Designing a minibinder against a DUF424 protein

The target is a DUF424 domain-containing protein from unclassified Candidatus Micrarchaeota. Its binding site consists mostly of strands, with neighbouring loops and a helical aromatic patch.

Target sequence: MFCRVHERFEADGSVTRVAAVCDAKLLGKKFESGGRVLDLKVHRSFYEGKRASAKEVLELLGGCKSANLVGEKAVACGKKAFGRAPSYKIKGVPVLLVFKA

Starting binder, 80 residues: SELERALDLQFELFMPDEKGKKVLKALKKVIREKGIDEIYAQEPESENIFPYIDKDGNKIIVRVDKNGNASAEFEPAPHQ

This is the structural model for those sequences.
Amino acid sequence: MFCRVHERFEADGSVTRVAAVCDAKLLGKKFESGGRVLDLKVHRSFYEGKRASAKEVLELLGGCKSANLVGEKAVACGKKAFGRAPSYKIKGVPVLLVFKA
Amino acid sequence: SELERALDLQFELFMPDEKGKKVLKALKKVIREKGIDEIYAQEPESENIFPYIDKDGNKIIVRVDKNGNASAEFEPAPHQ
């Protein structure tokens, strides 16, 4: 898998962290369905920071409230880390988008 | 809110057009009004109907009309 953490420092002193994780085989592909797009060619850099194992992904997810997880392996890690986190599919690709305060 | 900021960081990746901007605006409005602190994106019911679920199983359904205007409805969970 590939992973990256996106941080935004906010005016109220808080930090918003979003973990981006993608199965390596999906990078460079594009999927469209139902008015949503999953373009892993255009947005490759959103997910591709470093190569990571499932253990490393789980550790990274433990430090982030929100996540953007694409692919069977990435979503499986997300469900372990976030518990009852309902996912969806686009063209058969699992996607888990977690937005938490 | 932190939830709205998490949306701002990544929402465009899945809906990069003007429809997406209106959907996001409508979604944020319900998040603020209901004090929602956790949501998960769900499979679109059509190219104009975008469901989200909160931590309690309540739904936020964002609908885009034929004029491109977005509105969001909060649907309480059937058993809570």
């Amino acid at each position: 898998m590939f992973c990256r953490v996106h941080e935004r420092f906010e005016a109220d002193g808080s930090v918003t962290r979003v973990a981006a994780v993608c199965d390596a085989k999906l990078l460079g592909k594009k999927f469209e369905s139902g008015g949503r797009v999953l373009d892993l060619k255009v947005h490759r850099s959103f997910y591709e920071g470093k190569r990571a194992s499932a253990k490393e992904v789980l550790e990274l997810l433990g430090g982030c409230k929100s996540a953007n997880l694409v692919g069977e392996k990435a979503v499986a890690c997300g469900k372990k880390a976030f518990g009852r986190a309902p996912s969806y599919k686009i063209k058969g690709v699992p996607v888990l988008l977690v937005f938490k305060a | 809110s932190e939830l709205e900021r998490a949306l701002d960081l990544q929402f465009e990746l899945f809906m990069p057009d003007e429809k997406g901007k209106k959907v996001l605006k409508a979604l944020k409005k319900v998040i603020r009004e209901k004090g929602i602190d956790e949501i998960y994106a769900q499979e679109p019911e059509s190219e104009n109907i975008f469901p989200y679920i909160d931590k309690d199983g309540n739904k936020i359904i964002v609908r885009v009309d034929k004029n491109g205007n977005a509105s969001a409805e909060f649907e309480p969970a059937p058993h809570q």

The binder lays its first helix across this site and pairs its first strand with the target's backbone at Phe99. All structures and outcomes here are computed predictions, not measurements. Each variant is compared with the reference, the best design so far.

Problem: Binder loop residue Glu43 rests against target Tyr88. With alanine in place of Glu43, how would the binder fare?

Solution: Likely far better, and this variant becomes the reference. Alanine keeps the Tyr88 contact, perhaps without the cost of partly burying a charge. Elsewhere, binder Glu12 gains a salt bridge to target Arg8, and binder Phe14 settles against target His43, Phe46 and Tyr47.

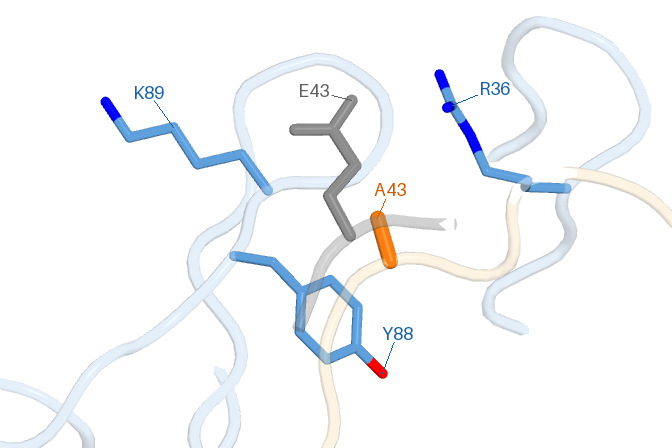
Alanine (orange) in place of Glu43 (gray), with target Arg36, Tyr88 and Lys89 (blue). Throughout, dashed lines are the polar contacts of just the one model drawn; the description keeps to bonds found in a majority of the models.

Problem: I can only afford variants predicted to improve binding. Does one with phenylalanine in place of Leu3, histidine in place of Gln10, methionine in place of Phe14 and tryptophan in place of Ala43 qualify? The old residues touch, respectively, the target's last three residues, Asn68 and Phe99, the aromatic patch, and Tyr88.

Solution: It doesn't; predicted binding is about flat. Trp43 reaches additional target residues, including Leu38 and Ile90, and His10 adds Phe46 and Leu97, while Met14 loses Tyr47. Gains and losses may cancel.

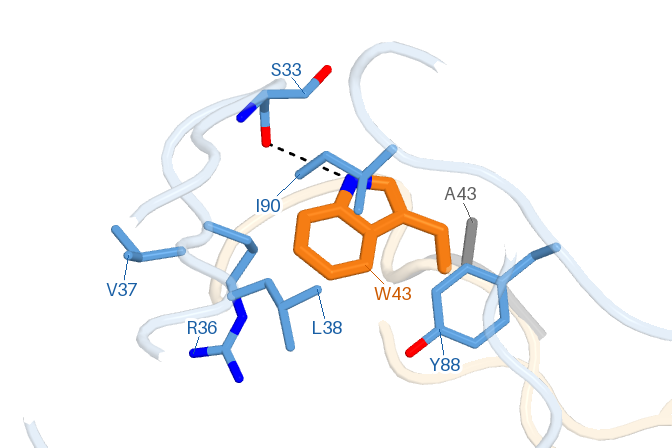
Tryptophan in place of Ala43, with target Ser33, Arg36, Leu38, Tyr88 and Ile90.

Problem: What are phenylalanine in place of Leu3, valine in place of Leu13, asparagine in place of Gln42 and serine in place of Ala43 likely to do to binding? Leu3 meets the target's C-terminus, Leu13 its Phe46 and Ala43 its Tyr88, which Gln42 only grazes.

Solution: Likely diminish it. Contacts change little, and Ser43 even adds a hydrogen bond to target Arg36, so they offer no clear explanation.

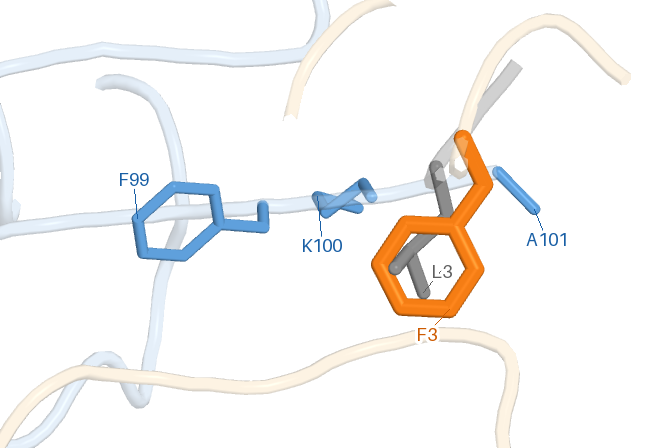
Phenylalanine in place of Leu3, with target Phe99, Lys100 and Ala101.

Problem: Does proline in place of Ala43, which touches target Tyr88, weaken or strengthen the association?

Solution: It is predicted to weaken it. Proline keeps Tyr88 and adds target Arg36, but its ring may constrain the binder's loop unfavorably.

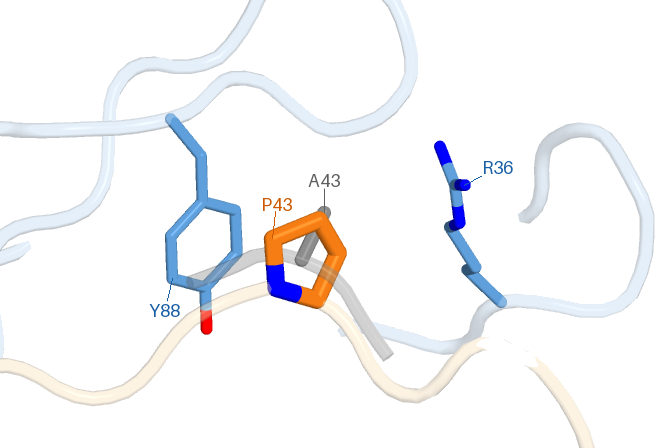
Proline in place of Ala43, beside target Arg36 and Tyr88.

Problem: Binder Glu2, at the helix's start, forms a salt bridge with target Lys65 and touches Ala101. How would leucine in place of Glu2 fare?

Solution: Likely on par with the reference, which stays. Leucine keeps Ala101 but gives up the salt bridge, suggesting that this charge pair contributes little.

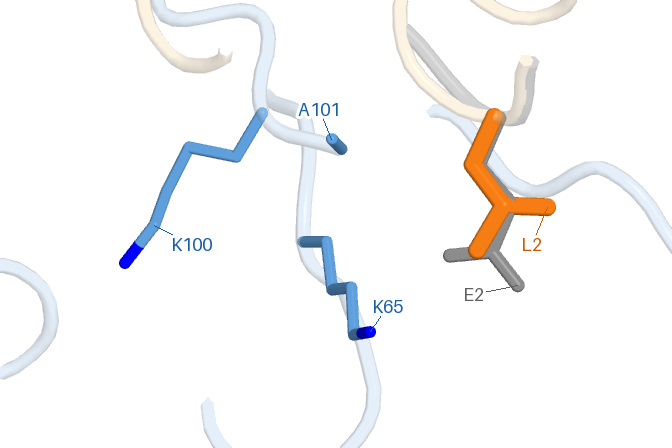
Leucine in place of Glu2, with target Lys65, Lys100 and Ala101.

Problem: Binder Arg5, on the helix, touches target Glu10 and Thr16, pairs with Asp12 and hydrogen-bonds to Ser14. On a budget for improvements only, does lysine in place of Arg5 qualify?

Solution: It doesn't; expected binding is about level. Lysine, also long and positive, reproduces these contacts.

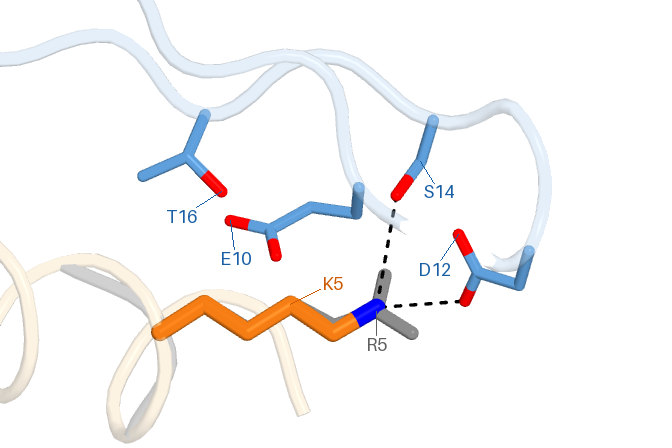
Lysine in place of Arg5, with target Glu10, Asp12, Ser14 and Thr16.

Problem: What should isoleucine in place of both Glu2 and Glu38, alanine in place of Leu9 and leucine in place of Tyr40 do to binding? In the helix, Glu2 meets target Lys65 and Ala101, and Leu9 meets His6 and Arg8. In the strand, Glu38 touches target Lys100, and Tyr40 covers Ala85, Pro86, Leu96 and Val98.

Solution: Likely diminish it greatly. Ala9 hardly reaches the target, Leu40 loses Leu96 and Val98, and the Lys65 salt bridge goes. Reduced hydrophobic packing is a plausible cause, though no substitution is isolated.

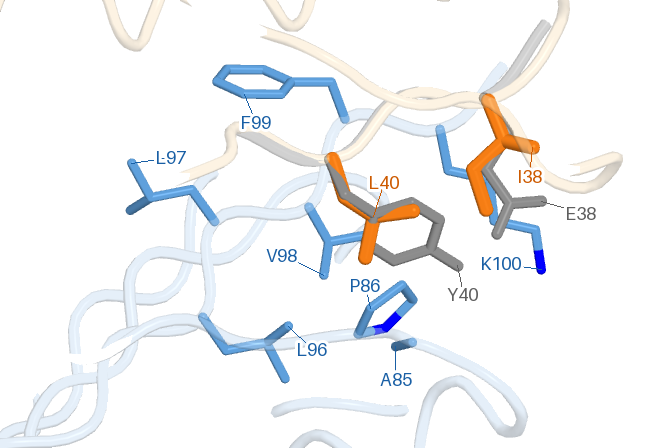
Leucine in place of Tyr40 and isoleucine in place of Glu38, with target Ala85, Pro86 and Leu96 through Lys100.

Problem: Does valine in place of Ala43, next to target Tyr88, loosen or tighten the association?

Solution: Neither, by prediction. Valine touches target Arg36 and Tyr88 just as proline does, which suggests that proline's drawback lies in its backbone rather than its size.

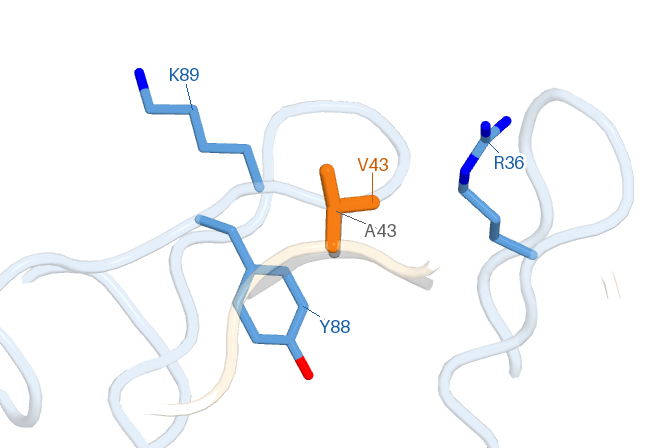
Valine in place of Ala43, with target Arg36, Tyr88 and Lys89.

Problem: How would the binder fare with aspartate in place of Glu2, methionine in place of Arg5, tyrosine in place of Ala6 and isoleucine in place of Ala41? Glu2 and Arg5 pair with target Lys65 and Asp12, Ala6 skims target Val18 and Phe99, and Ala41 shares a backbone hydrogen bond with target Leu97.

Solution: Likely far worse than the reference. The binder shifts, losing both salt bridges and that backbone bond. Tyr6 presses against target Val18, Ser66 and Phe99, and Asp2 approaches the like-charged target Glu10. Crowding and repulsion may both contribute.

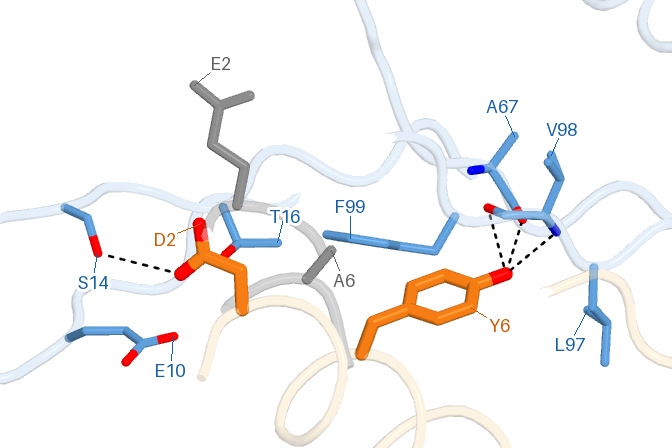
Tyrosine in place of Ala6 and aspartate in place of Glu2, with target Glu10, Thr16, Ala67, Val98 and Phe99.

Problem: Binder Phe14, at the helix's end, lies against target His43, Phe46 and Tyr47. If I pay only for improvements, does tyrosine in place of Phe14 qualify?

Solution: It qualifies; predicted binding goes up, and this becomes the reference. The ring keeps its neighbours and gains a hydrogen bond to target Tyr47, so the added hydroxyl probably explains the benefit.

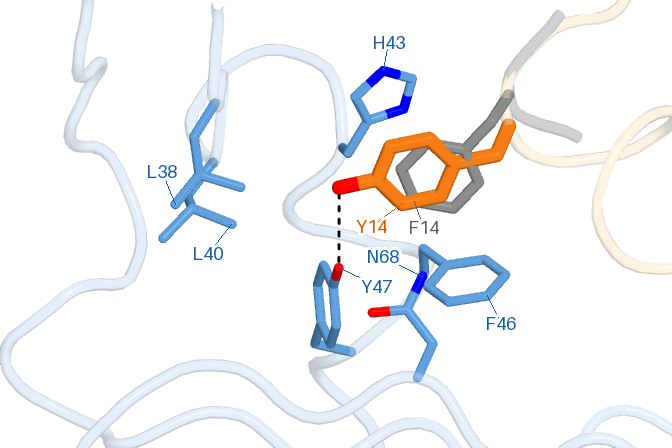
Tyrosine in place of Phe14, with target His43, Phe46, Tyr47 and Asn68.

Problem: What is the likely effect on binding of phenylalanine in place of Leu3, isoleucine in place of Glu12, and valine in place of both Leu7 and Tyr40? Both leucines touch target Phe99, Glu12 pairs with target Arg8, and Tyr40 meets target Arg84, Ala85, Pro86 and Val98.

Solution: A large predicted drop. The binder sits differently, its residues 3, 7 and 12 make no lasting contact, and Val40 retains only Ala85 and Pro86. The shorter valines may leave gaps, but the four effects cannot be separated.

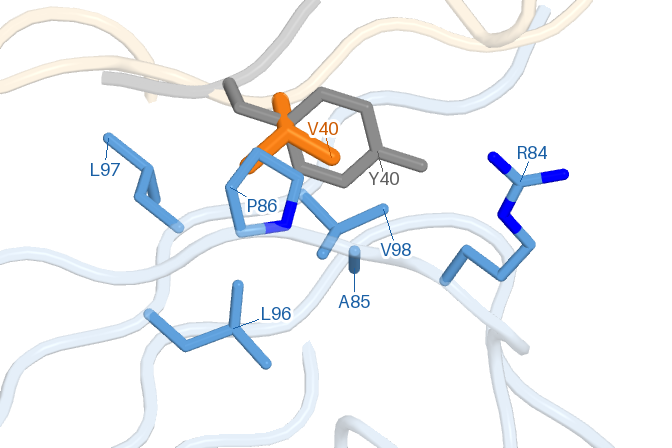
Valine in place of Tyr40, with target Arg84, Ala85, Pro86 and Val98.

Problem: Binder Ile39 lies against target Phe99, their backbones hydrogen-bonded. Does tryptophan in place of Ile39 weaken or strengthen the association?

Solution: It weakens the modelled association sharply. Both interactions persist, so the contacts do not explain the result. The bulky ring may fit poorly on this strand.

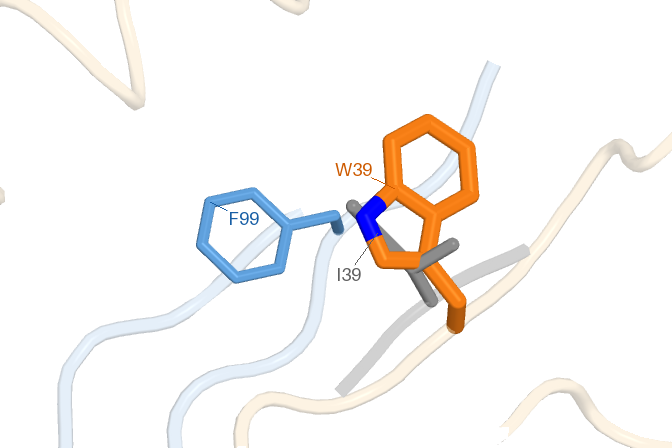
Tryptophan in place of Ile39, beside target Phe99.

Problem: Were the binder to carry serine in place of Arg5, the partner of target Asp12 and Ser14, how would it fare?

Solution: Likely worse than the reference. Serine hydrogen-bonds to target Glu10 but loses both those partners. Since lysine is tolerated, reach and positive charge appear to matter.

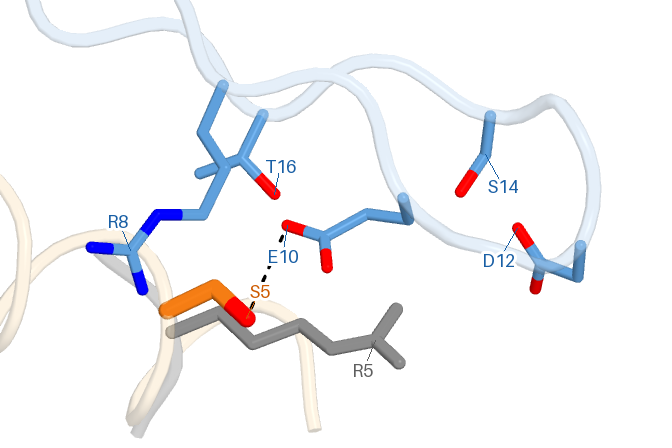
Serine in place of Arg5, with target Glu10, Asp12, Ser14 and Thr16.

Problem: Does my improvements-only budget cover arginine in place of Glu2, phenylalanine in place of Gln10, proline in place of Ala41 and asparagine in place of Asp56? Glu2 pairs with target Lys65, Gln10 touches target Phe99, Ala41 bonds to target Leu97's backbone, and Asp56 makes no consistent contact.

Solution: It does; predicted binding rises, and all four substitutions enter the reference. Phe10 spans target Phe46, Leu97 and Phe99, and Pro41 touches the latter two. This hydrophobic packing may outweigh losing the backbone bond and putting Arg2 near positive Lys65, though no single substitution can be credited.

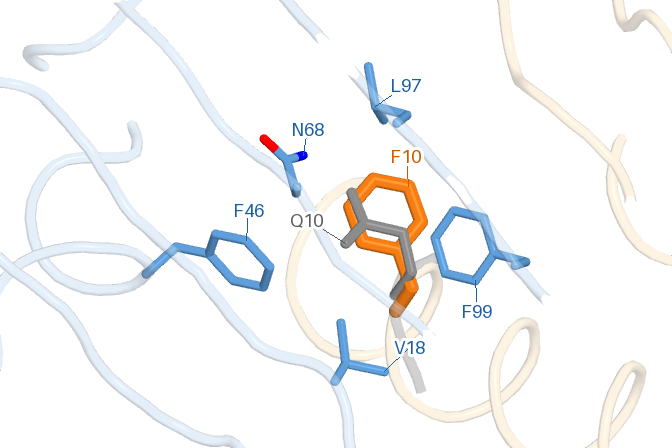
Phenylalanine in place of Gln10, with target Val18, Phe46, Asn68, Leu97 and Phe99.

Problem: What's tryptophan in place of Pro41, which sits against target Leu97 and Phe99, likely to do to binding?

Solution: Likely diminish it. The backbone bond to Leu97 returns, but the Phe99 contact disappears. A compact fit may matter more here than that bond.

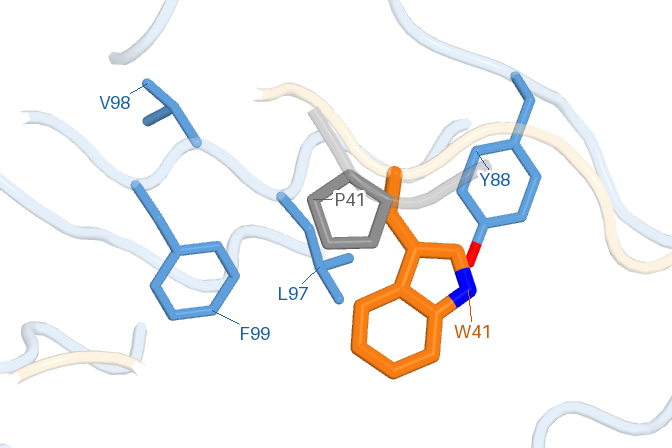
Tryptophan in place of Pro41, with target Tyr88, Leu97, Val98 and Phe99.

Problem: Do glutamine in place of Phe10, glutamate in place of Ala43, threonine in place of Ile49 and tyrosine in place of Phe50 weaken or strengthen the association? Phe10 touches target Phe46, Leu97 and Phe99, and Ala43 touches target Arg36 and Tyr88. The other two, on the second strand, lack stable target contacts.

Solution: They are predicted to weaken it greatly. The binder shifts, Gln10 loses Phe46 and Leu97, and Glu43 only brushes the target, although Tyr50 reaches target Gly34 and Arg36. Restoring the polar residues at 10 and 43 plausibly contributes.

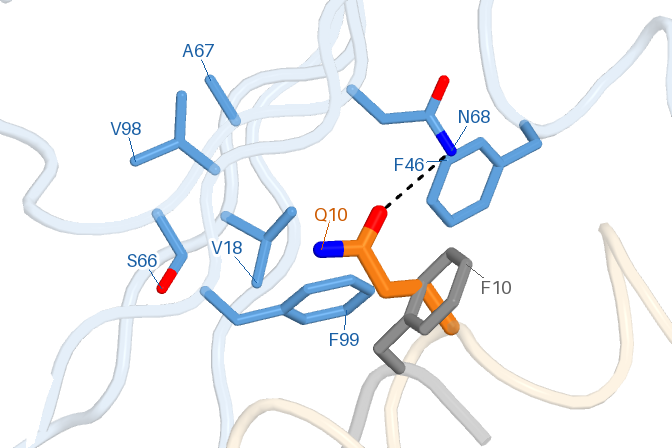
Glutamine in place of Phe10, with target Val18, Phe46, Asn68 and Phe99.

The best design carries Arg2, Phe10, Tyr14, Pro41, Ala43 and Asn56. It is predicted to bind far better than the start, with a confidently modelled interface.

Final sequence: SRLERALDLFFELYMPDEKGKKVLKALKKVIREKGIDEIYPQAPESENIFPYIDKNGNKIIVRVDKNGNASAEFEPAPHQ

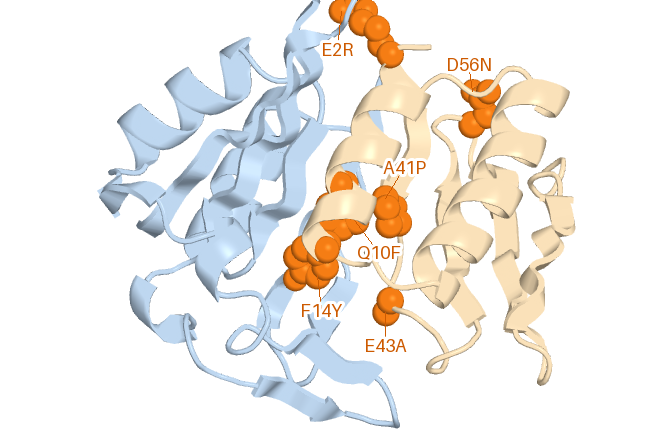
The final complex, with the target pale blue, the binder pale orange and side chains that differ from the start as orange spheres.

The predictions favor a binder helix with a hydrophobic face: leucines at 3, 7, 9 and 13 and phenylalanine at 10, though these are tested only in combinations. Single substitutions support tyrosine at 14, bonding to target Tyr47, and a long, positive side chain at 5, reaching target Asp12.

Along the binder's strand and loop, they favor isoleucine at 39, probably tyrosine at 40, a compact residue at 41, and alanine or valine at 43 against target Tyr88. They disfavor tryptophan at 39 or 41, glutamate or proline at 43, serine at 5 and, less certainly, bulk at 6 or shorter side chains on the hydrophobic face.